# Editing a nanobody against a tautomerase domain protein

The target is a 4-oxalocrotonate tautomerase domain-containing protein from Actinomycetes, possibly just one domain of it: MPHVTVHLCEDLLDDDSSRAIIHHLTEAVAGVAGGWARPLVVVELFGVPRAHWGLGGTPAVEHVANVTLAVRDRAFDDSVIPDAAARFIAAITDGMLAALGEGIRKNLNVLTLGVPSGRSGVGGEVATWDSTTPSPVP

The starting binder is a nanobody (VHH): QVQLVESGGGLVQAGGSLRLSCAASGFTSNSLVMAWFRRAPGKEREFVAAIRLSDDILFYTDSVKGRFTISRDHAKNTVSLQMNSLRPEDTAVYYCATVDSLRDYFYWGQGTRVTVSA

Here is the predicted structure of the unmutated complex.
């Protein structure tokens, strides 16, 4: 399951923006990974008070948003998803701007993480996959 | 183990309808979706439709929205694809598939052929 974690200044987060972020990031990830992924995209939103957001040792005074995508590491194999990292970063960036406006662009960071087989789990069971078996699951 | 058996394929004229069925067994609590994929001659397998098993929410690729309907019969543990307003470009082998949260494998059926004549 693709996991998207968003940390953003809490004054950017309300009922309307939360729905928009969840929607646009779900569409962004599904657009790169494939439509089958849409029901499986998890989006978690964390509002951070400006006094709790440090940059260079002091609280940030500008709008700040960090987005972390975690997917199975095989998603970054070109035979599975061509140019996946660049496409995820572009799509997630566009989704965040659609939800929050152009003004956050310079303060929007996107990180993509590939989770190796055997390094995730569900209900205490370890998830594993075979890199030699074709699968559209990222 | 998960087993998937597709049926309902055949030859149909453009504008016609077919209903595909997928009989499924061996699901676990980790089975997330049932999906239909298709492979046209000389092309890669593409996503068509999915149903999320936790809440029956439906997903479609754009080219089939409004024409195809995925549905589930909980009593028979089957998933169906009603295909209406068929076009020659819908000609393909259609595969039923499922994905497990713990494994990378799609469990695939053997496929059922759909041919749409002009």
């Amino acid at each position: 399951m693709p996991h998207v974690t968003v940390h953003l200044c809490e004054d950017l987060l309300d009922d309307d923006s939360s729905r928009a972020i969840i929607h646009h990031l779900t569409e962004a990830v599904a657009g790169v990974a494939g439509g089958w992924a849409r029901p499986l995209v998890v989006v978690e939103l964390f509002g951070v008070p400006r006094a709790h957001w440090g940059l260079g040792g002091t609280p940030a005074v500008e709008h700040v948003a960090n987005v972390t995508l975690a997917v199975r590491d095989r998603a970054f194999d070109d035979s599975v998803i061509p140019d996946a990292a660049a496409r995820f970063i572009a799509a997630i960036t566009d989704g965040m701007l659609a939800a929050l406006g152009e003004g956050i662009r310079k303060n929007l960071n996107v990180l993509t993480l590939g989770v190796p087989s055997g390094r995730s789990g569900v209900g205490g069971e370890v998830a594993t996959w075979d890199s030699t078996t074709p699968s559209p699951v990222p | 183990q998960v087993q998937l058996v597709e049926s309902g394929g055949g030859l149909v004229q453009a504008g016609g309808s077919l209903r595909l069925s997928c009989a499924a067994s061996g699901f676990t609590s980790n089975s997330l979706v049932m999906a239909w994929f298709r492979r046209a001659p000389g092309k890669e397998r593409e996503f068509v439709a999915a149903i999320r098993l936790s809440d029956d929410i439906l997903f479609y690729t754009d080219s089939v929205k409004g024409r195809f309907t995925i549905s589930r019969d909980h009593a028979k543990n089957t998933v169906s694809l009603q295909m209406n307003s068929l076009r020659p470009e819908d000609t393909a082998v259609y595969y039923c598939a499922t994905v497990d949260s713990l494994r990378d494998y799609f469990y695939w059926g053997q496929g059922t052929r759909v041919t749409v004549s002009a």

The site on the target includes a largely nonpolar helical patch (G35, W36, R38, P39, L40), the positively charged R72 and R74, and loop residues from V122 onward. The starting nanobody meets the helical patch with CDR1, CDR2 and framework side chains, while CDR3 reaches the arginines and the loop.

Nothing here is measured in a lab: the structures are predicted, and each effect is judged by computation. Numbering is sequential along each chain and follows no antibody scheme. All edits are to the binder, and each variant is built on the running best and compared with it.

## L32→Y

Predicted binding is essentially unchanged by L32→Y, so the starting design remains the running best. In CDR1, leucine lies against target M1 and L40, whereas tyrosine keeps only L40. The position appears to have room for a ring, and the M1 contact seems to matter little.

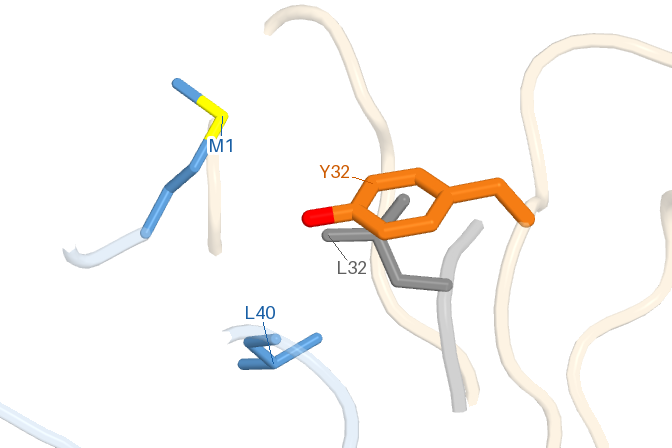
L32→Y beside target M1 and L40, with the old side chain in gray, the new one in orange and target residues in blue. Throughout, dashed lines are the polar contacts of just the one model drawn; the text goes by what most predictions agree on, which may be fewer bonds.

## L32→V

L32→V ranks about level with the running best and is not kept. The shorter valine also holds target L40 and lets go of M1, and binder F106 loses touch with target V137. Since a larger and a smaller side chain both serve, reaching L40 may be all this position needs to do.

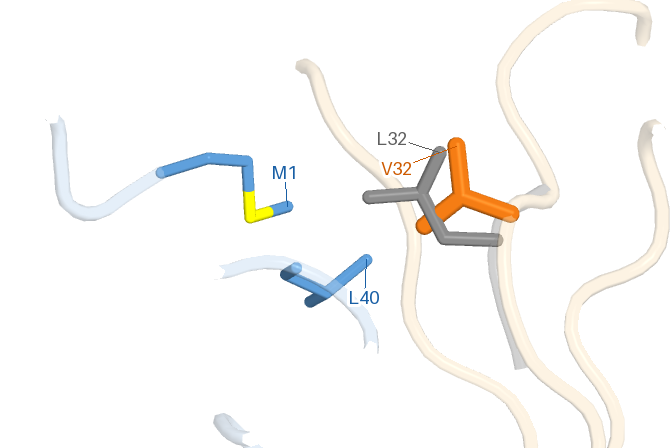
L32→V with target M1 and L40.

## D104→F

D104→F ranks worse and is dropped. The CDR3 aspartate forms salt bridges with target R72 and R74, rests against W129 and hydrogen-bonds to S135. The variant cannot be placed reliably on the target, so its contacts are unknown. A likely cost is the loss of a negative charge beside the arginines.

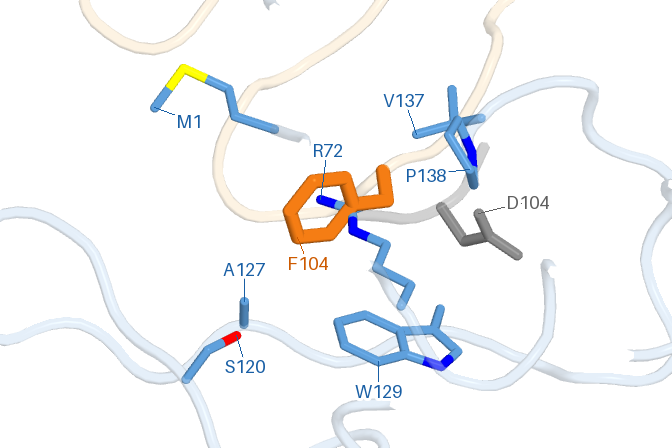
D104→F laid onto the earlier design's pose, near target R72, A127 and W129.

## R52→K

R52→K scores below the running best and is not kept. This CDR2 arginine only grazes target P39, yet with lysine no dependable binding arrangement emerges. The charge is the same, and so faint a contact does not explain the result.

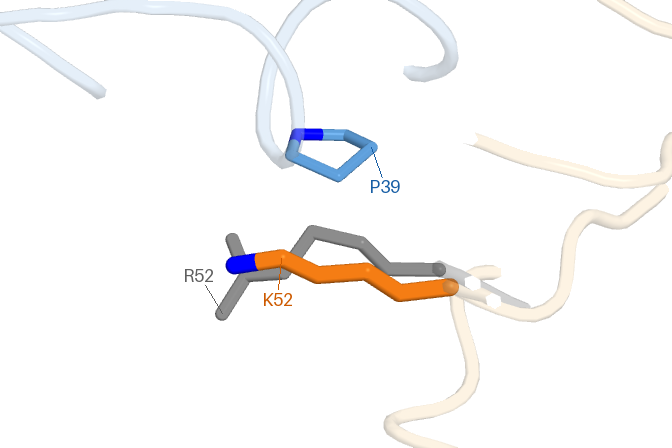
R52→K next to target P39.

## L32→F + V33→E + F59→V + L102→K

Predicted binding is reduced by L32→F + V33→E + F59→V + L102→K, and the set is discarded. The original side chains are all nonpolar: L32 meets target M1 and L40, V33 target P39, F59 target R38 and P39, and L102 target V122, E125 and A127. The variant's placement is uncertain. Burying new charges or removing the ring at 59 could be costly, but the effects cannot be separated.

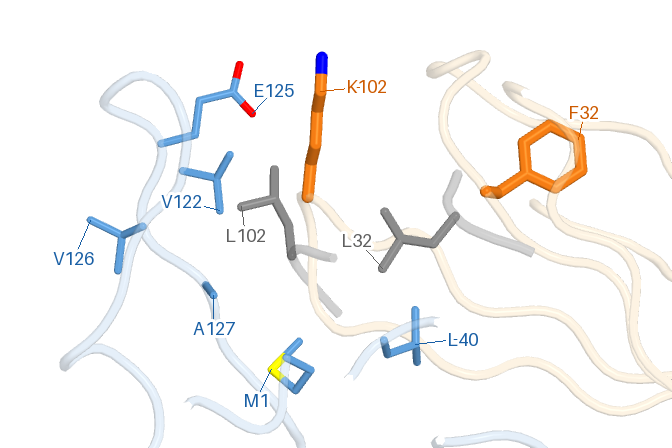
L102→K and L32→F with target M1, L40, V122 and E125 to A127.

## F59→W + L102→F + Y105→V

F59→W + L102→F + Y105→V is computed to be unfavorable, leaving the running best as it is. The edits enlarge the ring beside target R38 and P39, add bulk near target V122 and A127, and remove the ring that touches target T133. No trustworthy complex is predicted, so a mismatch in shape is only a possible explanation.

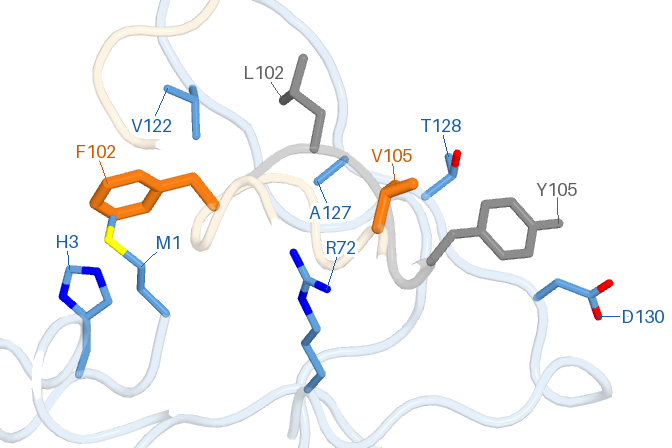
L102→F and Y105→V overlaid on the earlier design's pose, with target residues including R72, V122, A127 and T128.

## V99→Y

V99→Y ranks far better and becomes the running best. Valine at this CDR3 position scarcely reaches target L40 and V137. Tyrosine settles against target W36, L40 and P136 and hydrogen-bonds to R72. Nearby, binder D104 trades packing against target R74 for a backbone hydrogen bond to it.

As the only edit, it earns the credit. Tyrosine probably suits the spot because its ring fills a nonpolar space that valine leaves open, while its hydroxyl offers a partner to the arginine.

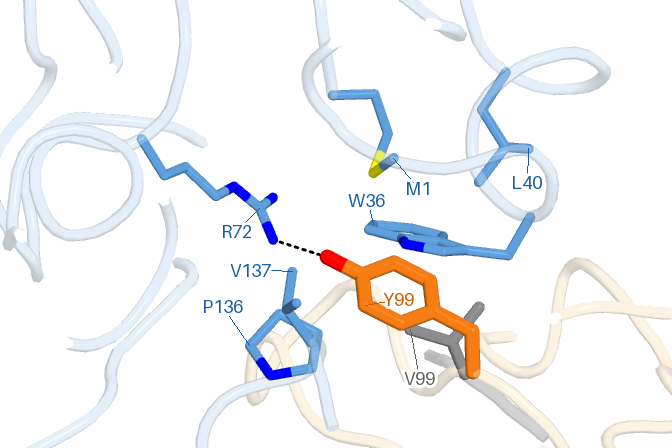
V99→Y among target W36, L40, R72, P136 and V137.

## A50→Q + R52→Q + F59→V

A50→Q + R52→Q + F59→V scores far below the new running best and is dropped. These CDR2 positions gather around target P39: A50 brushes it, R52 now lies against it and hydrogen-bonds to its backbone, and F59 covers it along with target R38. The variant has no reliable modelled fit. Crowding at 50 and lost contacts at 52 and 59 are all plausible causes.

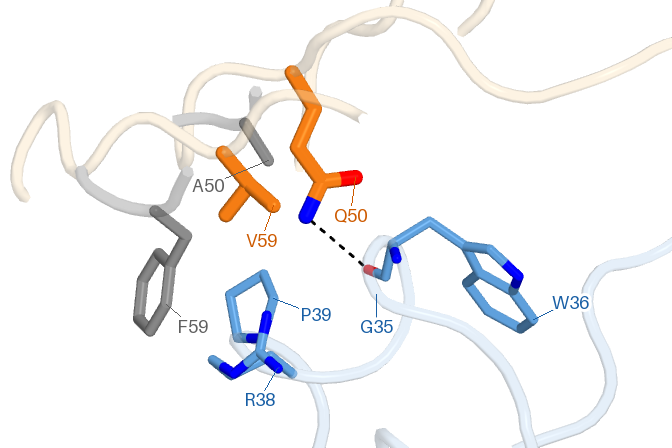
F59→V and A50→Q facing target G35, W36, R38 and P39.

## V33→A + Y99→I + R103→K + D104→E

The variant V33→A + Y99→I + R103→K + D104→E ranks worse and is not carried forward. A33 loses the valine's contact with target L40. I99 touches L40 but gives up target W36, P136 and the hydrogen bond to R72. E104 keeps the salt bridge to target R74 and bonds to the backbone of D130, but no longer pairs with R72.

Binder K103 and Y105 gain hydrogen bonds to target R72, apparently without making up the difference. The losses at 99 and 104 are likely contributors, though neither is isolated.

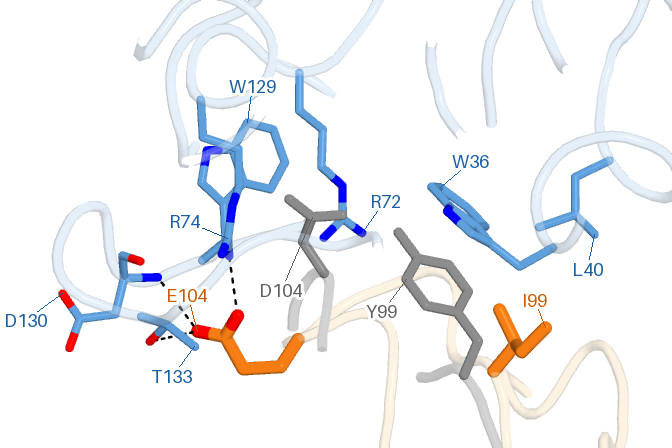
D104→E and Y99→I with target W36, L40, R72, R74, W129 and D130.

## L32→M + L102→N + D104→L

With L32→M + L102→N + D104→L, predicted binding is greatly reduced, and the running best stands. Methionine is a mild change beside target L40. Asparagine, however, puts a polar group where leucine meets target V122, E125 and A127, and L104 cannot form salt bridges with target R72 and R74. The CDR3 edits are the likelier culprits, but the complex is too uncertain to confirm this.

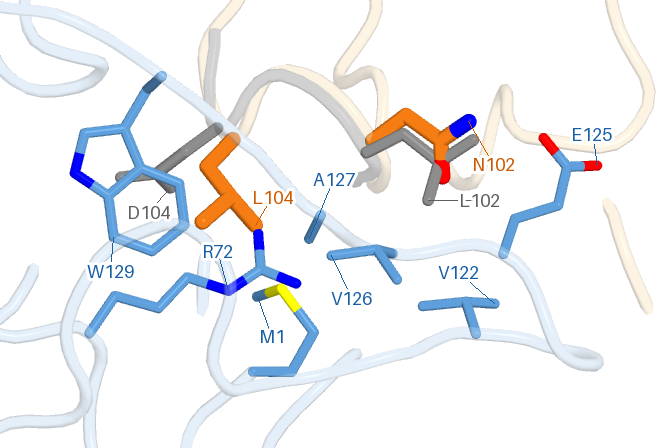
D104→L and L102→N superimposed on the earlier design's pose, near target R72, V122, E125, A127 and W129.

## N30→L + V33→P + S101→F + F106→L

N30→L + V33→P + S101→F + F106→L ranks far worse and is discarded. In the running best, N30 skims target V122, V33 touches target L40, the S101 backbone bonds to target R72, and F106 sits against target W36 and P136. The variant finds no convincing placement. Proline may distort CDR1, a ring may not fit at 101, or leucine may cover W36 less well.

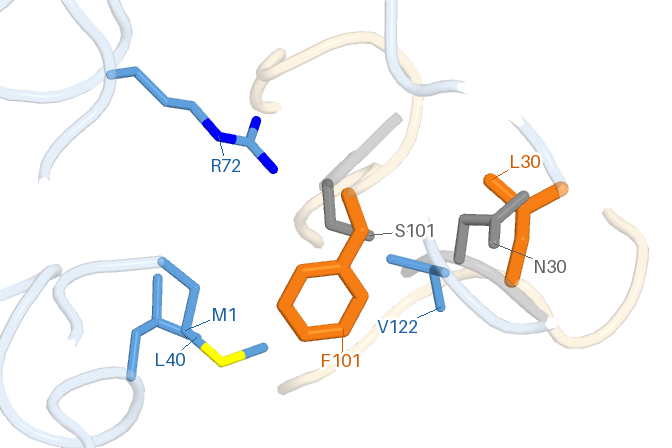
S101→F and N30→L with target M1, L40, R72 and V122.

## N30→F + S101→A + R103→K

Predicted binding is improved by N30→F + S101→A + R103→K, and all three edits enter the running best. F30 lies against target V122 and E125, where asparagine hardly reached V122. A101 preserves the backbone hydrogen bond to target R72, and K103, like the arginine, makes only glancing contact.

Elsewhere, binder F106 shifts from target P136 to P138, which binder W108 also reaches, and binder L102 loses target V122 and its backbone bond to T128. The added nonpolar surface at 30 is a plausible source of the gain, but no variant tests that edit alone.

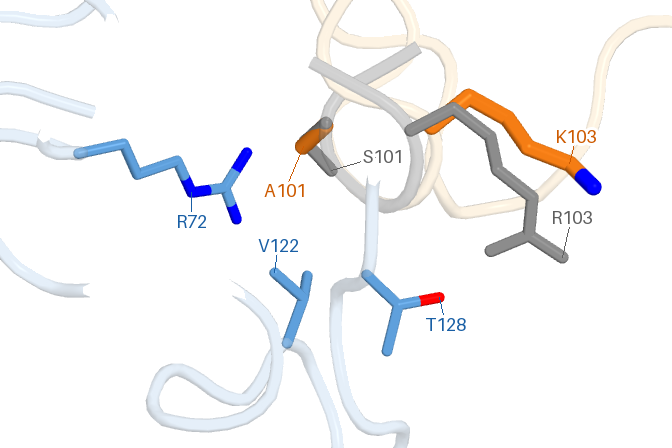
S101→A and R103→K near target R72, V122 and T128.

## F30→Y + R52→K + Y99→H + D104→G

F30→Y + R52→K + Y99→H + D104→G is computed to be strongly unfavorable and is not kept. The binder shifts on the target. Y30 retains the ring's contacts and adds a hydrogen bond to the backbone of target V122, but K52 loses the bond to the backbone of target P39. H99 keeps only target L40, and G104 has just a backbone bond to target R72 in place of the salt bridges. Together, these losses probably outweigh anything gained at 30.

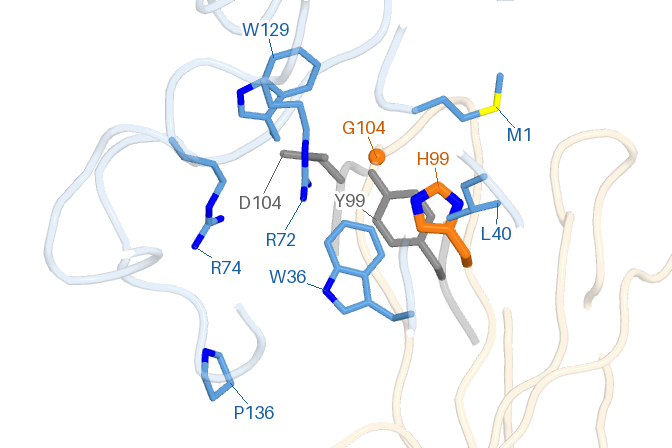
D104→G and Y99→H with target W36, L40, R72, R74, W129 and P136.

## S31→I + L53→V + I57→A + Y105→G

S31→I + L53→V + I57→A + Y105→G scores above the running best and replaces it. Positions 31, 53 and 57 have no consistent contact with the target before or after. Glycine at 105 removes a ring that lay against target T133 and P134, leaving only faint contact.

Binder L102 regains its backbone bond with target T128, and binder F106 returns to target P136, while binder F37, F106 and W108 leave target P138. Glycine may let CDR3 settle more comfortably, although the other edits could also act through loop shape.

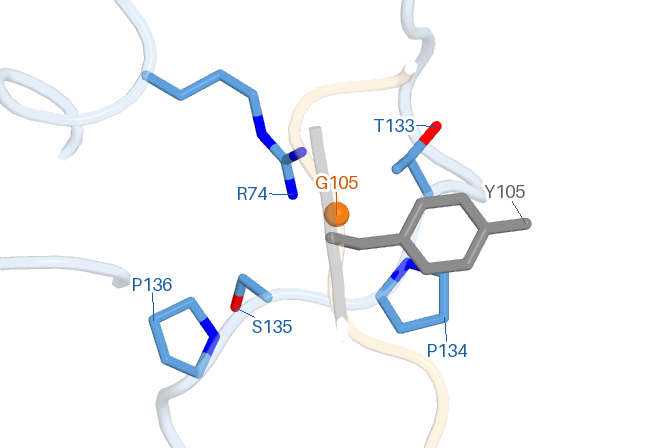
Y105→G beside target R74 and T133 to P136.

## F106→Y

F106→Y ranks far worse, so phenylalanine stays. Tyrosine still meets target W36 and P136 and adds a hydrogen bond to the W36 backbone. However, binder Y99 loses target W36, and binder R52 no longer rests against target P39, which binder V33 now touches. Making room for the hydroxyl may disturb the surrounding fit by more than the new bond is worth.

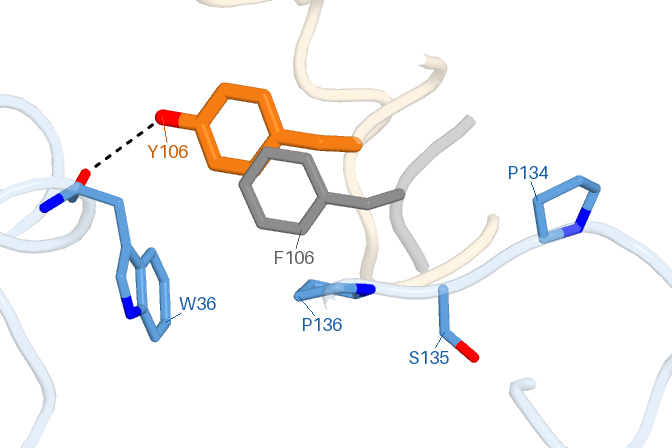
F106→Y with target W36, P134, S135 and P136.

## R52→Q + F59→W + A101→P

Predicted binding is sharply reduced by R52→Q + F59→W + A101→P, and none of the edits is kept. No reliable complex is available to inspect. The CDR2 edits alter the residues covering target R38 and P39, while proline constrains the backbone just where A101 hydrogen-bonds to target R72. Any of these could contribute.

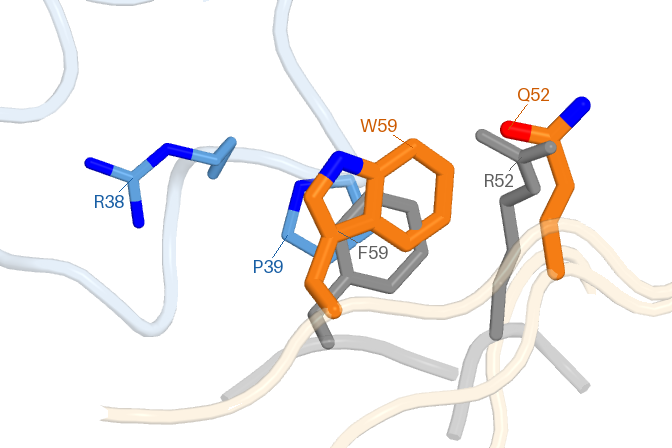
F59→W and R52→Q beside target R38 and P39.

## D104→I

D104→I scores far below the running best and is dropped. Isoleucine fits against target R72, A127 and W129 and makes backbone hydrogen bonds to R72 and T128, but the salt bridges to R72 and R74 are gone. Among other shifts, binder Y99 loses target W36 and binder F30 loses target E125. Taken with D104→F, this suggests that nonpolar contact cannot replace charge pairing here.

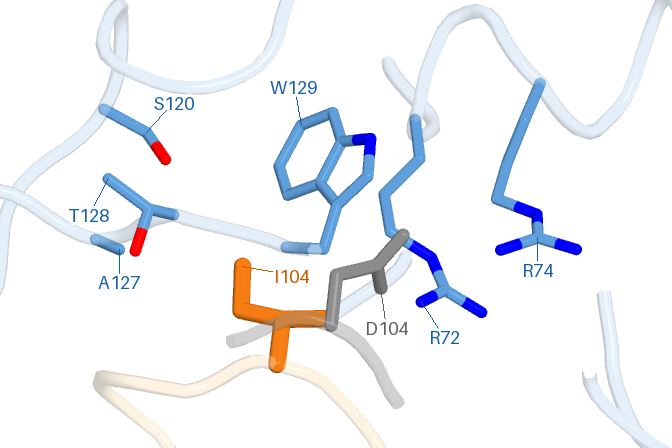
D104→I among target R72, R74, A127, T128 and W129.

## F30→Y

F30→Y leaves predicted binding about the same, and the running best keeps phenylalanine. Either ring lies against target V122 and E125, and the variant adds a contact between binder F37 and target P136. The hydroxyl appears neutral, which suggests that the earlier set containing F30→Y suffers from its other edits.

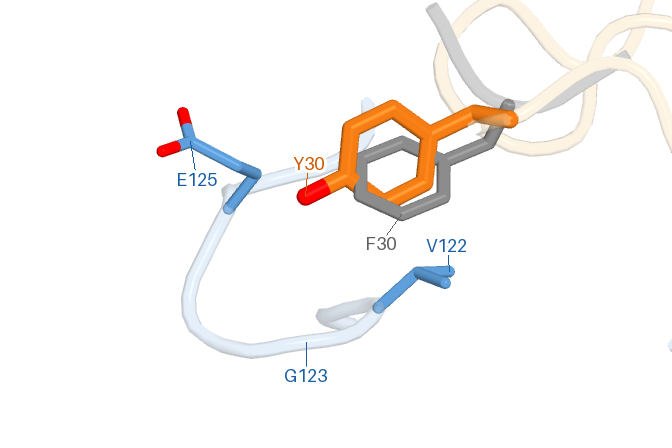
F30→Y next to target V122, G123 and E125.

## The final design

The overall best carries N30→F + S31→I + L53→V + I57→A + V99→Y + S101→A + R103→K + Y105→G. It ranks far better than the starting design, and its interface is predicted with confidence.

Final sequence: QVQLVESGGGLVQAGGSLRLSCAASGFTSFILVMAWFRRAPGKEREFVAAIRVSDDALFYTDSVKGRFTISRDHAKNTVSLQMNSLRPEDTAVYYCATYDALKDGFYWGQGTRVTVSA

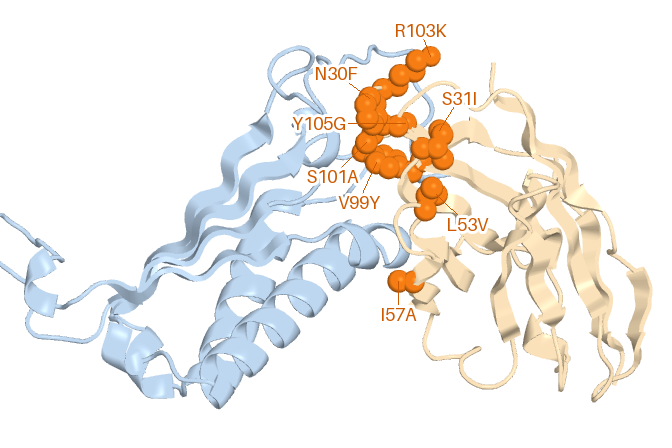
The whole final complex, with the target in pale blue, the binder in pale orange and side chains that differ from the start as orange spheres.

## What this target wants from a binder

The predictions favor a CDR3 that satisfies the target's arginines while covering its nonpolar patch. Tyrosine at binder position 99 gives the clearest gain, touching target W36 and L40 and hydrogen-bonding to R72. Aspartate at 104 pairs with target R72 and R74, and every variant that replaces it ranks lower, including a combined one with glutamate. Phenylalanine at 106 is strongly preferred to tyrosine against target W36 and P136.

Around this core, binder R52 bonds to the backbone of target P39 and is favored over lysine. Binder F37, F47 and F59 supply aromatic cover for the helical patch, and binder L102 lies along target E125 to T128. F37 and F47 are never edited, and F59 and L102 change only in groups, so their individual needs are less certain. The same caution applies to the apparent preference for a ring at 30, a small residue at 101 and glycine at 105. Position 32 tolerates leucine, valine or tyrosine.

The predictions argue most clearly against removing the charge at 104, adding a hydroxyl at 106 and replacing the arginine at 52. On the weaker evidence of combined edits, they also discourage proline at 33 or 101, bulk at 101, and polar or charged side chains at 33 and 102.